# Changing a minibinder against a Tox-REase-5 protein

The target is a Tox-REase-5 domain-containing protein from Enterobacterales.

Target sequence: MLNEPMAVSAETHGDFWEDDMDLSETVSYEAVETRAGAQAKTDEKTCENCPPEGKVMPMVRRCSRWSMVTISYQTRICGTFYNPETQQIQEFKYCGVSFDGWKDKLCQFWEAKARYDQFFDAFGDPKGWWKGYKSGLSQAARHQAVATVNQPLKIVWIFMQPVSYRYFSKMFKDFQDIITRWVP

Starting binder: MIIKLAENDKFIIEYNEKIGKYAVQLYVLGEKWDRPTFLKTEEQVEEVIKEVLKVYEVYIKIMKKLLGIN

Computed backbone of the complex, before any changes:
Amino acid sequence: MLNEPMAVSAETHGDFWEDDMDLSETVSYEAVETRAGAQAKTDEKTCENCPPEGKVMPMVRRCSRWSMVTISYQTRICGTFYNPETQQIQEFKYCGVSFDGWKDKLCQFWEAKARYDQFFDAFGDPKGWWKGYKSGLSQAARHQAVATVNQPLKIVWIFMQPVSYRYFSKMFKDFQDIITRWVP
Amino acid sequence: MIIKLAENDKFIIEYNEKIGKYAVQLYVLGEKWDRPTFLKTEEQVEEVIKEVLKVYEVYIKIMKKLLGIN
């Protein structure tokens, strides 16, 4: 039986390797301090048992087609690195799932969504031609699945703009381990 | 030279001799699960597959509930 996912590999044109290695070599990162990670506690670690700790793999992702607003927001929110020479942004992998940020002291993965309000109409609903909310739902489901298997891990989705923040907050209401925040 | 090491309805595993790395691309219901994972060793590939399969089952359950699929 033919593998149907393989039948359309030509549409991706070998994408596996287009964004593969950080040729400037190892992306070594360590916990970054953002506004979400610095609150209240005097202790360095706020989560005693964090299953992903020590197993999260730093990686890079090609972002040559991204706007600088998106790159700047993601790196600012997540405290991560952008390499302009290779046009690659630092991200993280765990259990085959990609995350924009990793806050080990909080036992949280972070996801940053920049200018998404343009995809919504005056009533706050997705415009009819835009299907990106399906991709967002699938991504959130992957994040929730990782959290479900790795409690007490939480996932934080952070939105630059308020309409998309409100929409996705509602969409994710039943995801027990996904927290949404609005941070301009 | 890129060598295909495994291929089925859940994943494709390739090795790139020029770069010296493995790539694991996961699929669910005919769609890419996430972007590929790049790894240095066969042991890492095996570990990723084991970890992903645990999460994959939960993901399928979540998506079926959300989409109303049996």
């Amino acid at each position: 039986m033919l593998n149907e996912p393989m039948a359309v590999s030509a549409e991706t044109h070998g994408d596996f390797w287009e964004d593969d290695m950080d040729l400037s070599e190892t992306v070594s990162y360590e916990a970054v301090e953002t506004r979400a990670g610095a609150q209240a506690k005097t202790d360095e670690k706020t989560c005693e048992n964090c299953p992903p700790e020590g197993k999260v793999m730093p990686m890079v992702r090609r972002c040559s087609r991204w706007s600088m607003v998106t790159i700047s927001y993601q790196t600012r929110i997540c405290g991560t690195f952008y390499n302009p020479e290779t046009q690659q942004i630092q991200e993280f992998k765990y259990c085959g799932v990609s995350f924009d940020g990793w806050k080990d002291k909080l036992c949280q993965f972070w996801e940053a969504k920049a200018r998404y309000d343009q995809f919504f109409d005056a009533f706050g609903d997705p415009k009819g031609w835009w299907k990106g909310y399906k991709s967002g739902l699938s991504q959130a489901a992957r994040h929730q699945a990782v959290a479900t298997v790795n409690q007490p891990l939480k996932i934080v989705w952070i939105f630059m703009q308020p309409v998309s923040y409100r929409y996705f907050s509602k969409m994710f209401k039943d995801f027990q381990d996904i927290i949404t925040r609005w941070v301009p | 030279m890129i060598i295909k090491l495994a291929e089925n309805d859940k994943f494709i595993i390739e090795y790139n001799e020029k770069i010296g790395k493995y790539a694991v691309q996961l699929y669910v219901l005919g769609e890419k699960w996430d972007r590929p994972t790049f790894l240095k060793t066969e042991e890492q590939v095996e570990e990723v597959i084991k970890e992903v399969l645990k999460v994959y089952e939960v993901y399928i359950k979540i998506m079926k509930k959300l989409l109303g699929i049996n």

Every structure and effect described here rests on a computer prediction of the interface, not on measurement.

## The binder's strands

Problem: What does K21M+T37N+V48D+V58A, spread over the binder's strands and helix, do to the starting design?

Solution: Predicted affinity is lower. Binder position 21 stops packing on target Met21, and position 37 loses its hydrogen bond to target Lys93. The smaller Ala58 keeps target Ala145 but no longer reaches Thr148 or Val149, while Asp48 gains almost nothing. Any of these could contribute. The starting design remains the parent, the best so far.

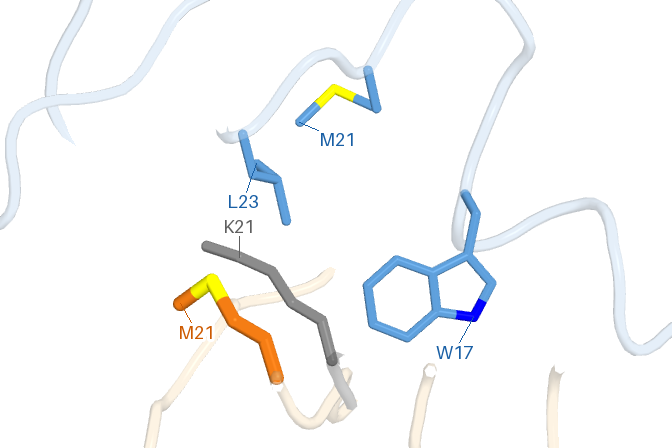
K21M near target Trp17, Met21 and Leu23, with the old side chain gray, the new one orange and target residues blue. These views use one predicted model apiece and draw its polar contacts as dashes; the text goes by what most predictions agree on, which may be fewer bonds.

Problem: How does N16M+Y27V, in the second and third strands, compare with the parent?

Solution: It has lower predicted affinity. Binder Asn16 lay against target Trp17 and Tyr27 grazed target Phe16, but neither replacement makes steady contact. Binder Glu14 and Ala23 also leave this aromatic patch, so a greasier side chain at 16 brings no extra packing.

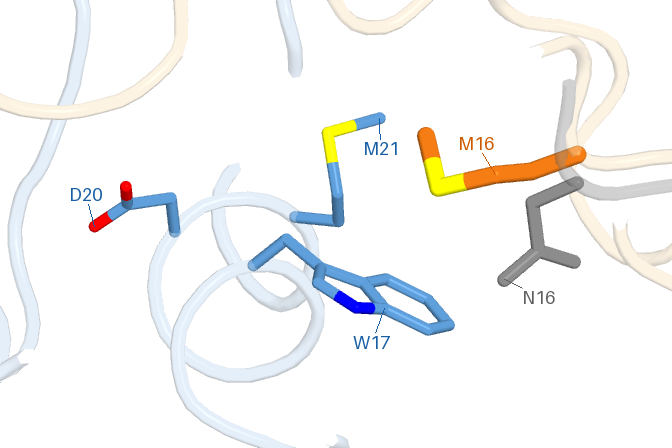
N16M near target Trp17, Asp20 and Met21.

## Loop position 34 and the helix

Problem: What follows from D34N in the loop before the fourth strand, plus V55I in the helix?

Solution: Predicted affinity drops. Neutral Asn34 keeps one hydrogen bond to target Ser98, but loses the bond to its backbone and the salt bridges to target Lys93 and Arg142. Ile55 touches the same residues as valine did, making the missing negative charge the likelier cause.

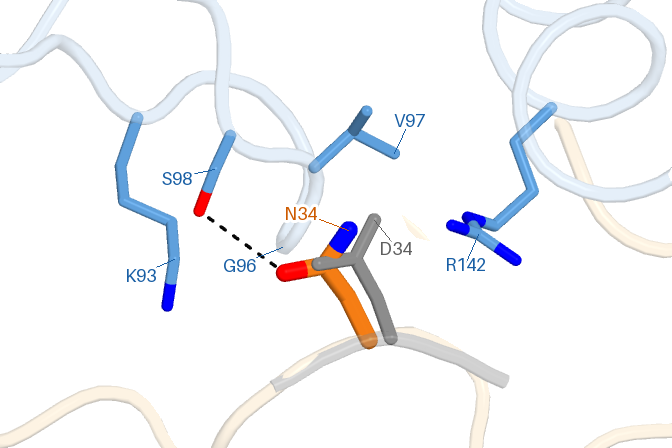
D34N among target Lys93, Val97, Ser98 and Arg142.

Problem: What happens when E46K+E51R reverses two charges on the helix?

Solution: Predicted affinity is higher, and this variant becomes the parent. Binder Glu51 only brushed target Cys95, whereas Arg51 packs on Lys55, Tyr94 and Cys95. Its long side chain may supply enough contact to offset the like charge of target Lys55. Lys46 has no steady partner, though its effect cannot be separated.

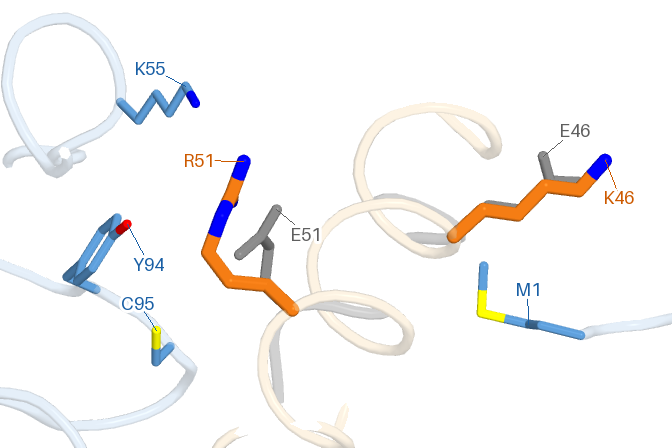
E46K+E51R, with target Lys55, Tyr94 and Cys95.

Problem: How does I13T+E14Y+R51Q+V55L, in the second strand and the helix, fare?

Solution: Predicted affinity is about the same, so the parent stays. Tyr14 trades target His13, Phe16 and Trp17 for Leu23. Gln51 keeps only target Cys95, which Leu55 releases, and Thr13 makes no steady contact. The binder shifts, and new contacts, including a salt bridge from its Asp34 to target Lys93, may balance the losses.

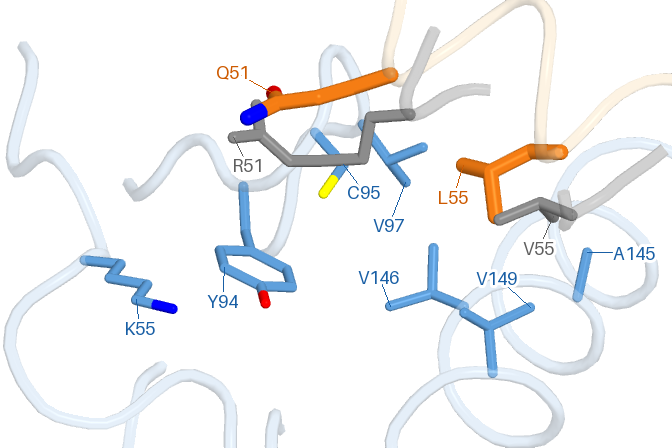
R51Q+V55L near target Tyr94, Cys95, Ala145 and Val149.

Problem: What is the effect of D34W in the loop, plus I49L in the helix?

Solution: Predicted affinity is far lower. Tryptophan cannot reproduce the aspartate's salt bridge to target Arg142 and loses its hydrogen bonds to Ser98. It rests on target Cys95 instead, in a different binding arrangement. Position 49 has no steady contact either way, which points to Trp34.

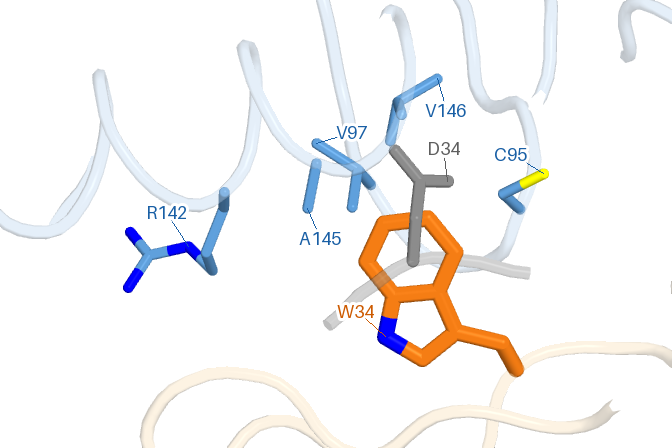
D34W with target Cys95, Val97 and Arg142, the old binder laid onto the new pose.

## Around the loop's aromatic and basic residues

Problem: What does Y22E+W33Q+E47I+Y59F do across strand, loop and helix?

Solution: Predicted affinity falls sharply, and the binder cannot be placed with confidence. In the parent, Trp33 covers target Gly96, Val97 and Arg142, Tyr59 meets Ala141 and Arg142, and positions 22 and 47 hardly engage. Losing the ring at 33 is a plausible cause, but there are no reliable new contacts to check.

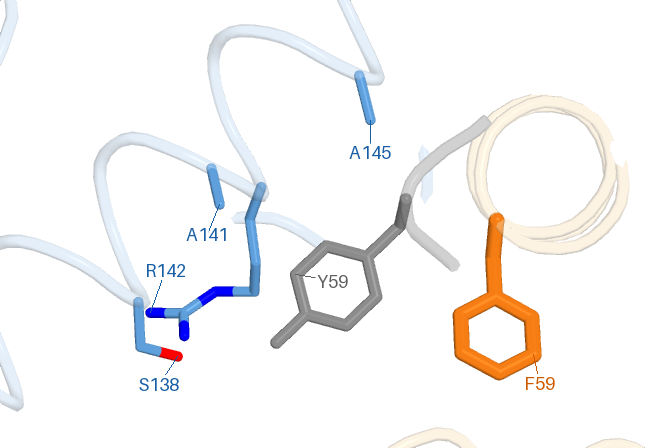
Y59F near target Ser138, Ala141 and Arg142, the variant laid onto the parent's pose.

Problem: What comes of E7K+W33F in two loops, together with L53Y+K54P in the helix?

Solution: The result is higher predicted affinity and a new parent. Phe33 lacks tryptophan's hydrogen bond to the target Cys95 backbone, but still packs on Val97 and Arg142 and bonds to Arg142 through its own backbone. Pro54 packs on target Val149, which lysine only grazed, although proline often strains helices. Lys7 and Tyr53 have no steady partners. The binder shifts and sheds contacts with target Trp17, and no single change can take the credit.

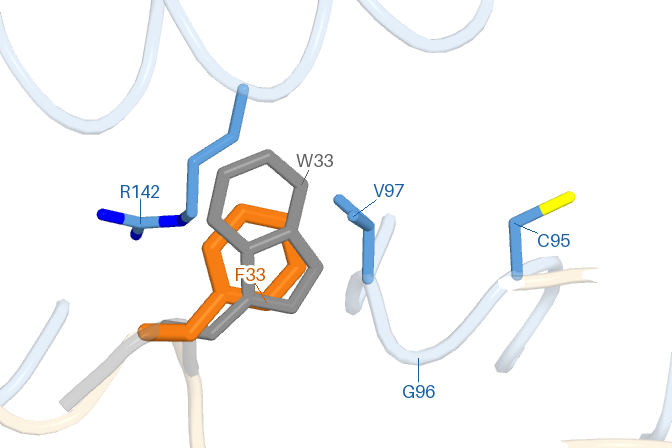
W33F beside target Cys95, Gly96, Val97 and Arg142.

Problem: How do the four aromatic rings of K21F+R35F+T37Y+V52Y affect the design?

Solution: They make predicted affinity much lower. Binder Arg35 had a salt bridge to target Glu91 and hydrogen bonds to Lys93 and Ser98, while Phe35, like Phe21, has no steady partner. Tyr37 gains target Met57 and Tyr52 gains Gly96, but the shifted loop leaves Val97. The added packing apparently cannot replace the polar network.

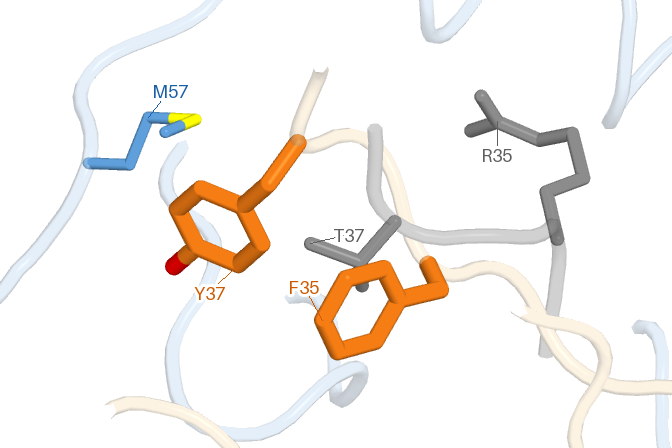
R35F+T37Y with target Met57, the old binder laid onto the new pose.

## The helix face

Problem: Where does D34Y in the loop, plus R51Q+V55F+I62Q along the helix, leave the design?

Solution: Predicted affinity ends up far below the parent's. Tyr34 gives up target Ser98 and Arg142 for Gly96. Polar Gln62 keeps only target Ala145, losing Ala141, Gln144 and Phe175. Phe55 swaps target Val146 for Val97, and Gln51 leaves Lys55 but bonds to the Cys95 backbone. Both loop and helix lose contacts, so the cost may be shared.

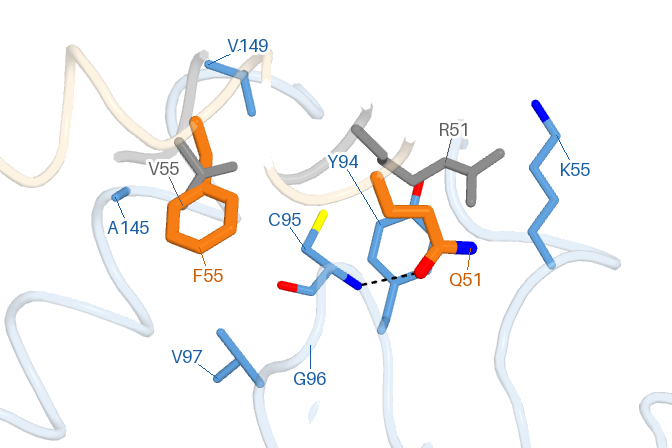
R51Q+V55F near target Tyr94, Cys95, Val97 and Ala145.

Problem: What about K32N+T37Q+R51Y+V55W, in the loop, fourth strand and helix?

Solution: Predicted affinity is much lower. Trp55 reaches target Val97 and bonds to the Cys95 backbone, but loses Val149, while binder Phe33 comes off Val97. Tyr51 loses target Tyr94, Gln37 gains Lys93, and Asn32 stays free. Tryptophan may be too bulky for a site that valine fills.

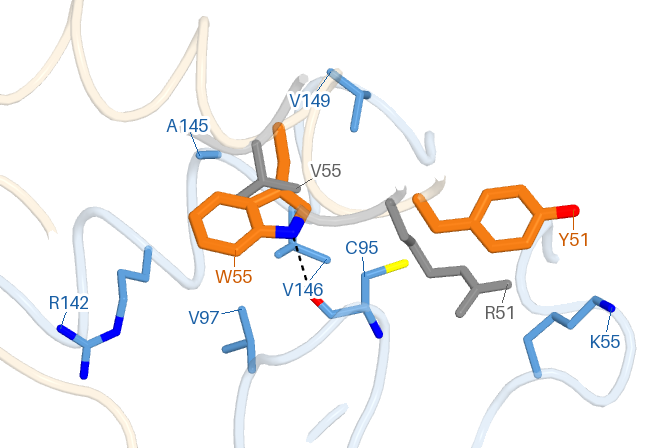
R51Y+V55W near target Lys55, Cys95, Val97 and Val146.

Problem: What does P36E in the loop do alongside V55F in the helix?

Solution: The pair lowers predicted affinity greatly. Phe55 holds target Cys95 and Val149 but loses Ala145 and Val146, and binder Asp34 loses its salt bridge to target Arg142. Glu36 scarcely touches the target, though removing proline may loosen the loop. All three variants with a ring at 55 fare badly, suggesting a size limit, but each has other changes.

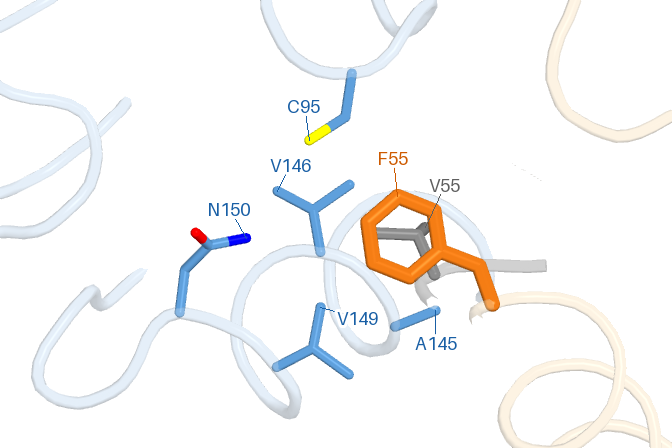
V55F near target Cys95, Ala145, Val146 and Val149.

Problem: How does K32N in the loop, plus P54M in the helix, compare?

Solution: Lower predicted affinity results. Met54 packs on target Val149 as proline did, and position 32 still has no steady partner. The binder shifts and even regains contacts with target Phe16 and Trp17. The contacts do not explain the decline.

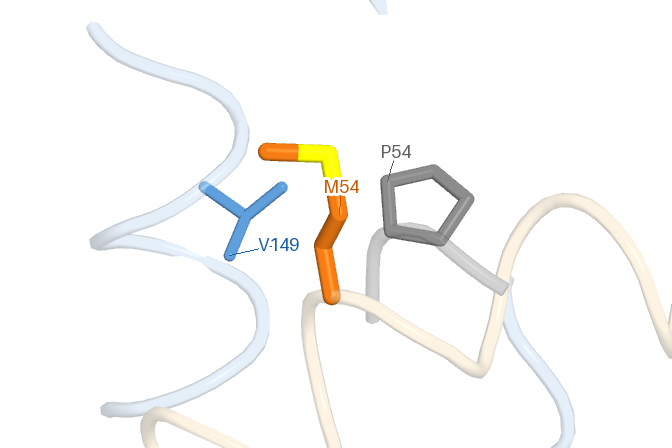
P54M beside target Val149.

Problem: What happens with K21R in the third strand and Y59F in the helix?

Solution: Predicted affinity is essentially unchanged, and the parent is kept. Phe59 lacks the hydroxyl that bonded to target Ser138, but its ring still packs on Ala141 and Arg142. Position 21 remains without steady contact. The hydroxyl seems dispensable, so Y59F is an unlikely cause of the earlier drop with Y22E+W33Q+E47I+Y59F.

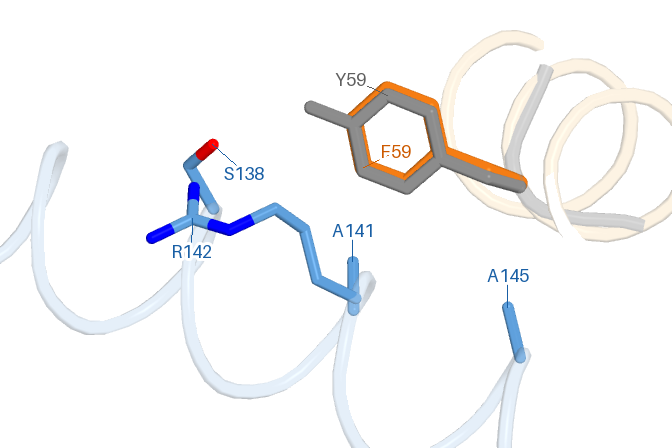
Y59F among target Ser138, Ala141, Arg142 and Ala145.

Problem: What is the effect of V58A+L66A, toward the end of the helix?

Solution: Predicted affinity goes down. Ala58 still meets target Ala145 and Thr148, but Ala66 no longer reaches Leu137. The binder shifts, and its Arg51 and Val52 come off target Cys95. Less hydrophobic bulk probably seats the helix less well, despite renewed contacts with target Trp17.

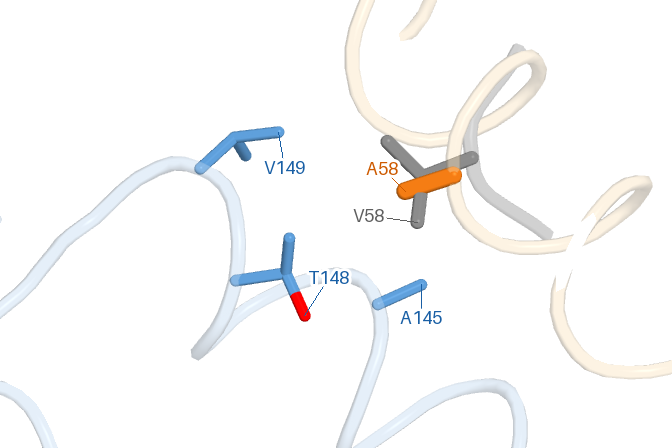
V58A beside target Ala145, Thr148 and Val149.

## The loop and its neighbours

Problem: What does P36W in the loop, plus L39I in the fourth strand, bring?

Solution: It brings a large fall in predicted affinity. Pro36 only skimmed target Lys93, whereas Trp36 bonds to the Gly96 backbone with the binder docked differently. Ile39 loses leucine's packing on target Met57. Proline may matter more for loop shape than for contact, though neither change is tested alone.

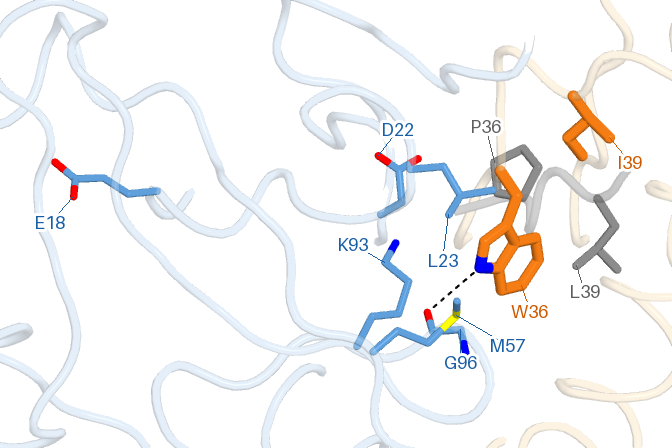
P36W+L39I near target Met57, Lys93 and Gly96.

Problem: How does K32R+F33L, at adjacent loop positions, fare?

Solution: Its predicted affinity is lower. Leu33 keeps its packing and backbone hydrogen bond with target Arg142 but loses Val97, and Arg32 merely brushes target Met21. Binder Asp34 gains a salt bridge to target Lys93 while packing less on Arg142. A flat ring probably spans Val97 and Arg142 better than leucine does.

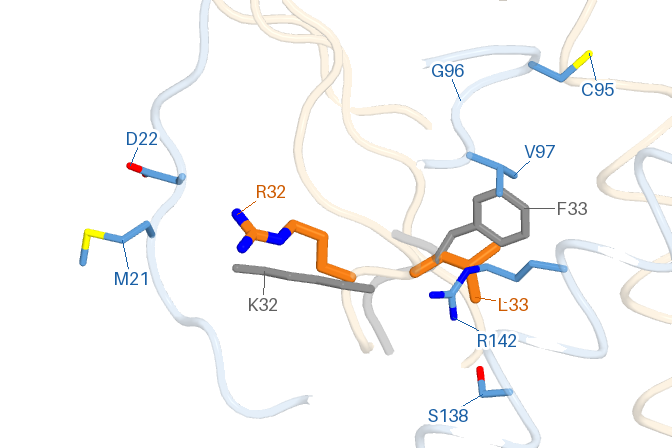
K32R+F33L near target Met21, Val97 and Arg142.

Problem: What follows from K32P in the loop and V52N in the helix?

Solution: Predicted affinity holds about level, so the parent stays. Asn52 keeps valine's packing on target Cys95 and adds a hydrogen bond to its backbone, while Pro32, like lysine, has no steady partner. New bonds from binder Pro36 and Thr37 to target Lys93 may offset lost packing on target Met21, Tyr94 and Ala141.

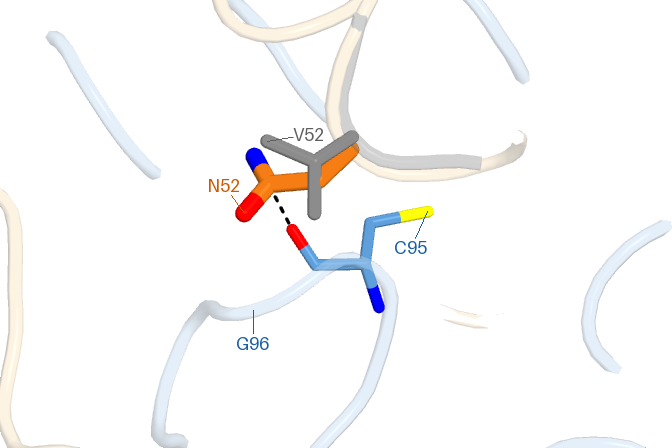
V52N beside target Cys95 and Gly96.

## The whole interface

The best design carries E46K+E51R and E7K+W33F+L53Y+K54P. Its predicted affinity is far higher than the starting design's, and its interface is modelled with confidence.

Final binder: MIIKLAKNDKFIIEYNEKIGKYAVQLYVLGEKFDRPTFLKTEEQVKEVIKRVYPVYEVYIKIMKKLLGIN

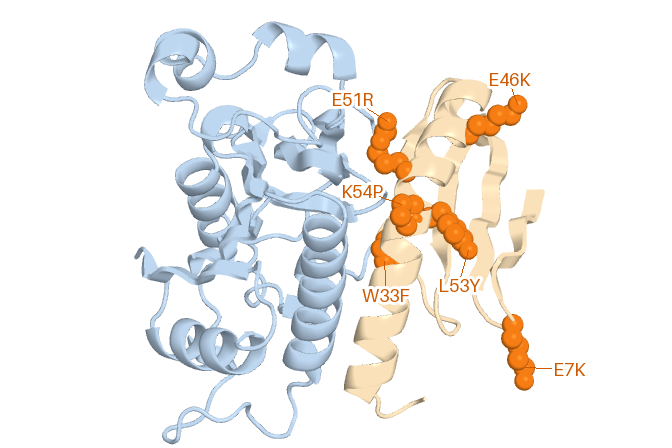
The final complex, with the target pale blue, the binder pale orange and the side chains that differ from the start as orange spheres.

The predictions favor a binder that grips this target with a loop and a helix. In the loop, they favor an aromatic ring at 33 across target Val97 and Arg142, aspartate at 34 for Ser98 and Arg142, arginine at 35 for Glu91 and Ser98, and proline at 36. Nearby, binder Leu39 covers target Met57.

Along the helix, they favor a long side chain such as arginine at 51, over target Tyr94 and Cys95, and proline over methionine at 54. Position 55 suits a compact aliphatic residue against target Cys95, Ala145, Val146 and Val149. Binder Val58, Ile62 and Leu66 continue this hydrophobic stripe toward target Leu137. Position 59 appears to accept tyrosine or phenylalanine, and 52 valine or asparagine. Contacts with target Trp17 seem optional.

The predictions weigh against removing the charges at 34 and 35, putting rings at 34, 36 or 55, and shrinking the helix's hydrophobic side chains or making Ile62 polar. Each preference is inferred from variants with several changes.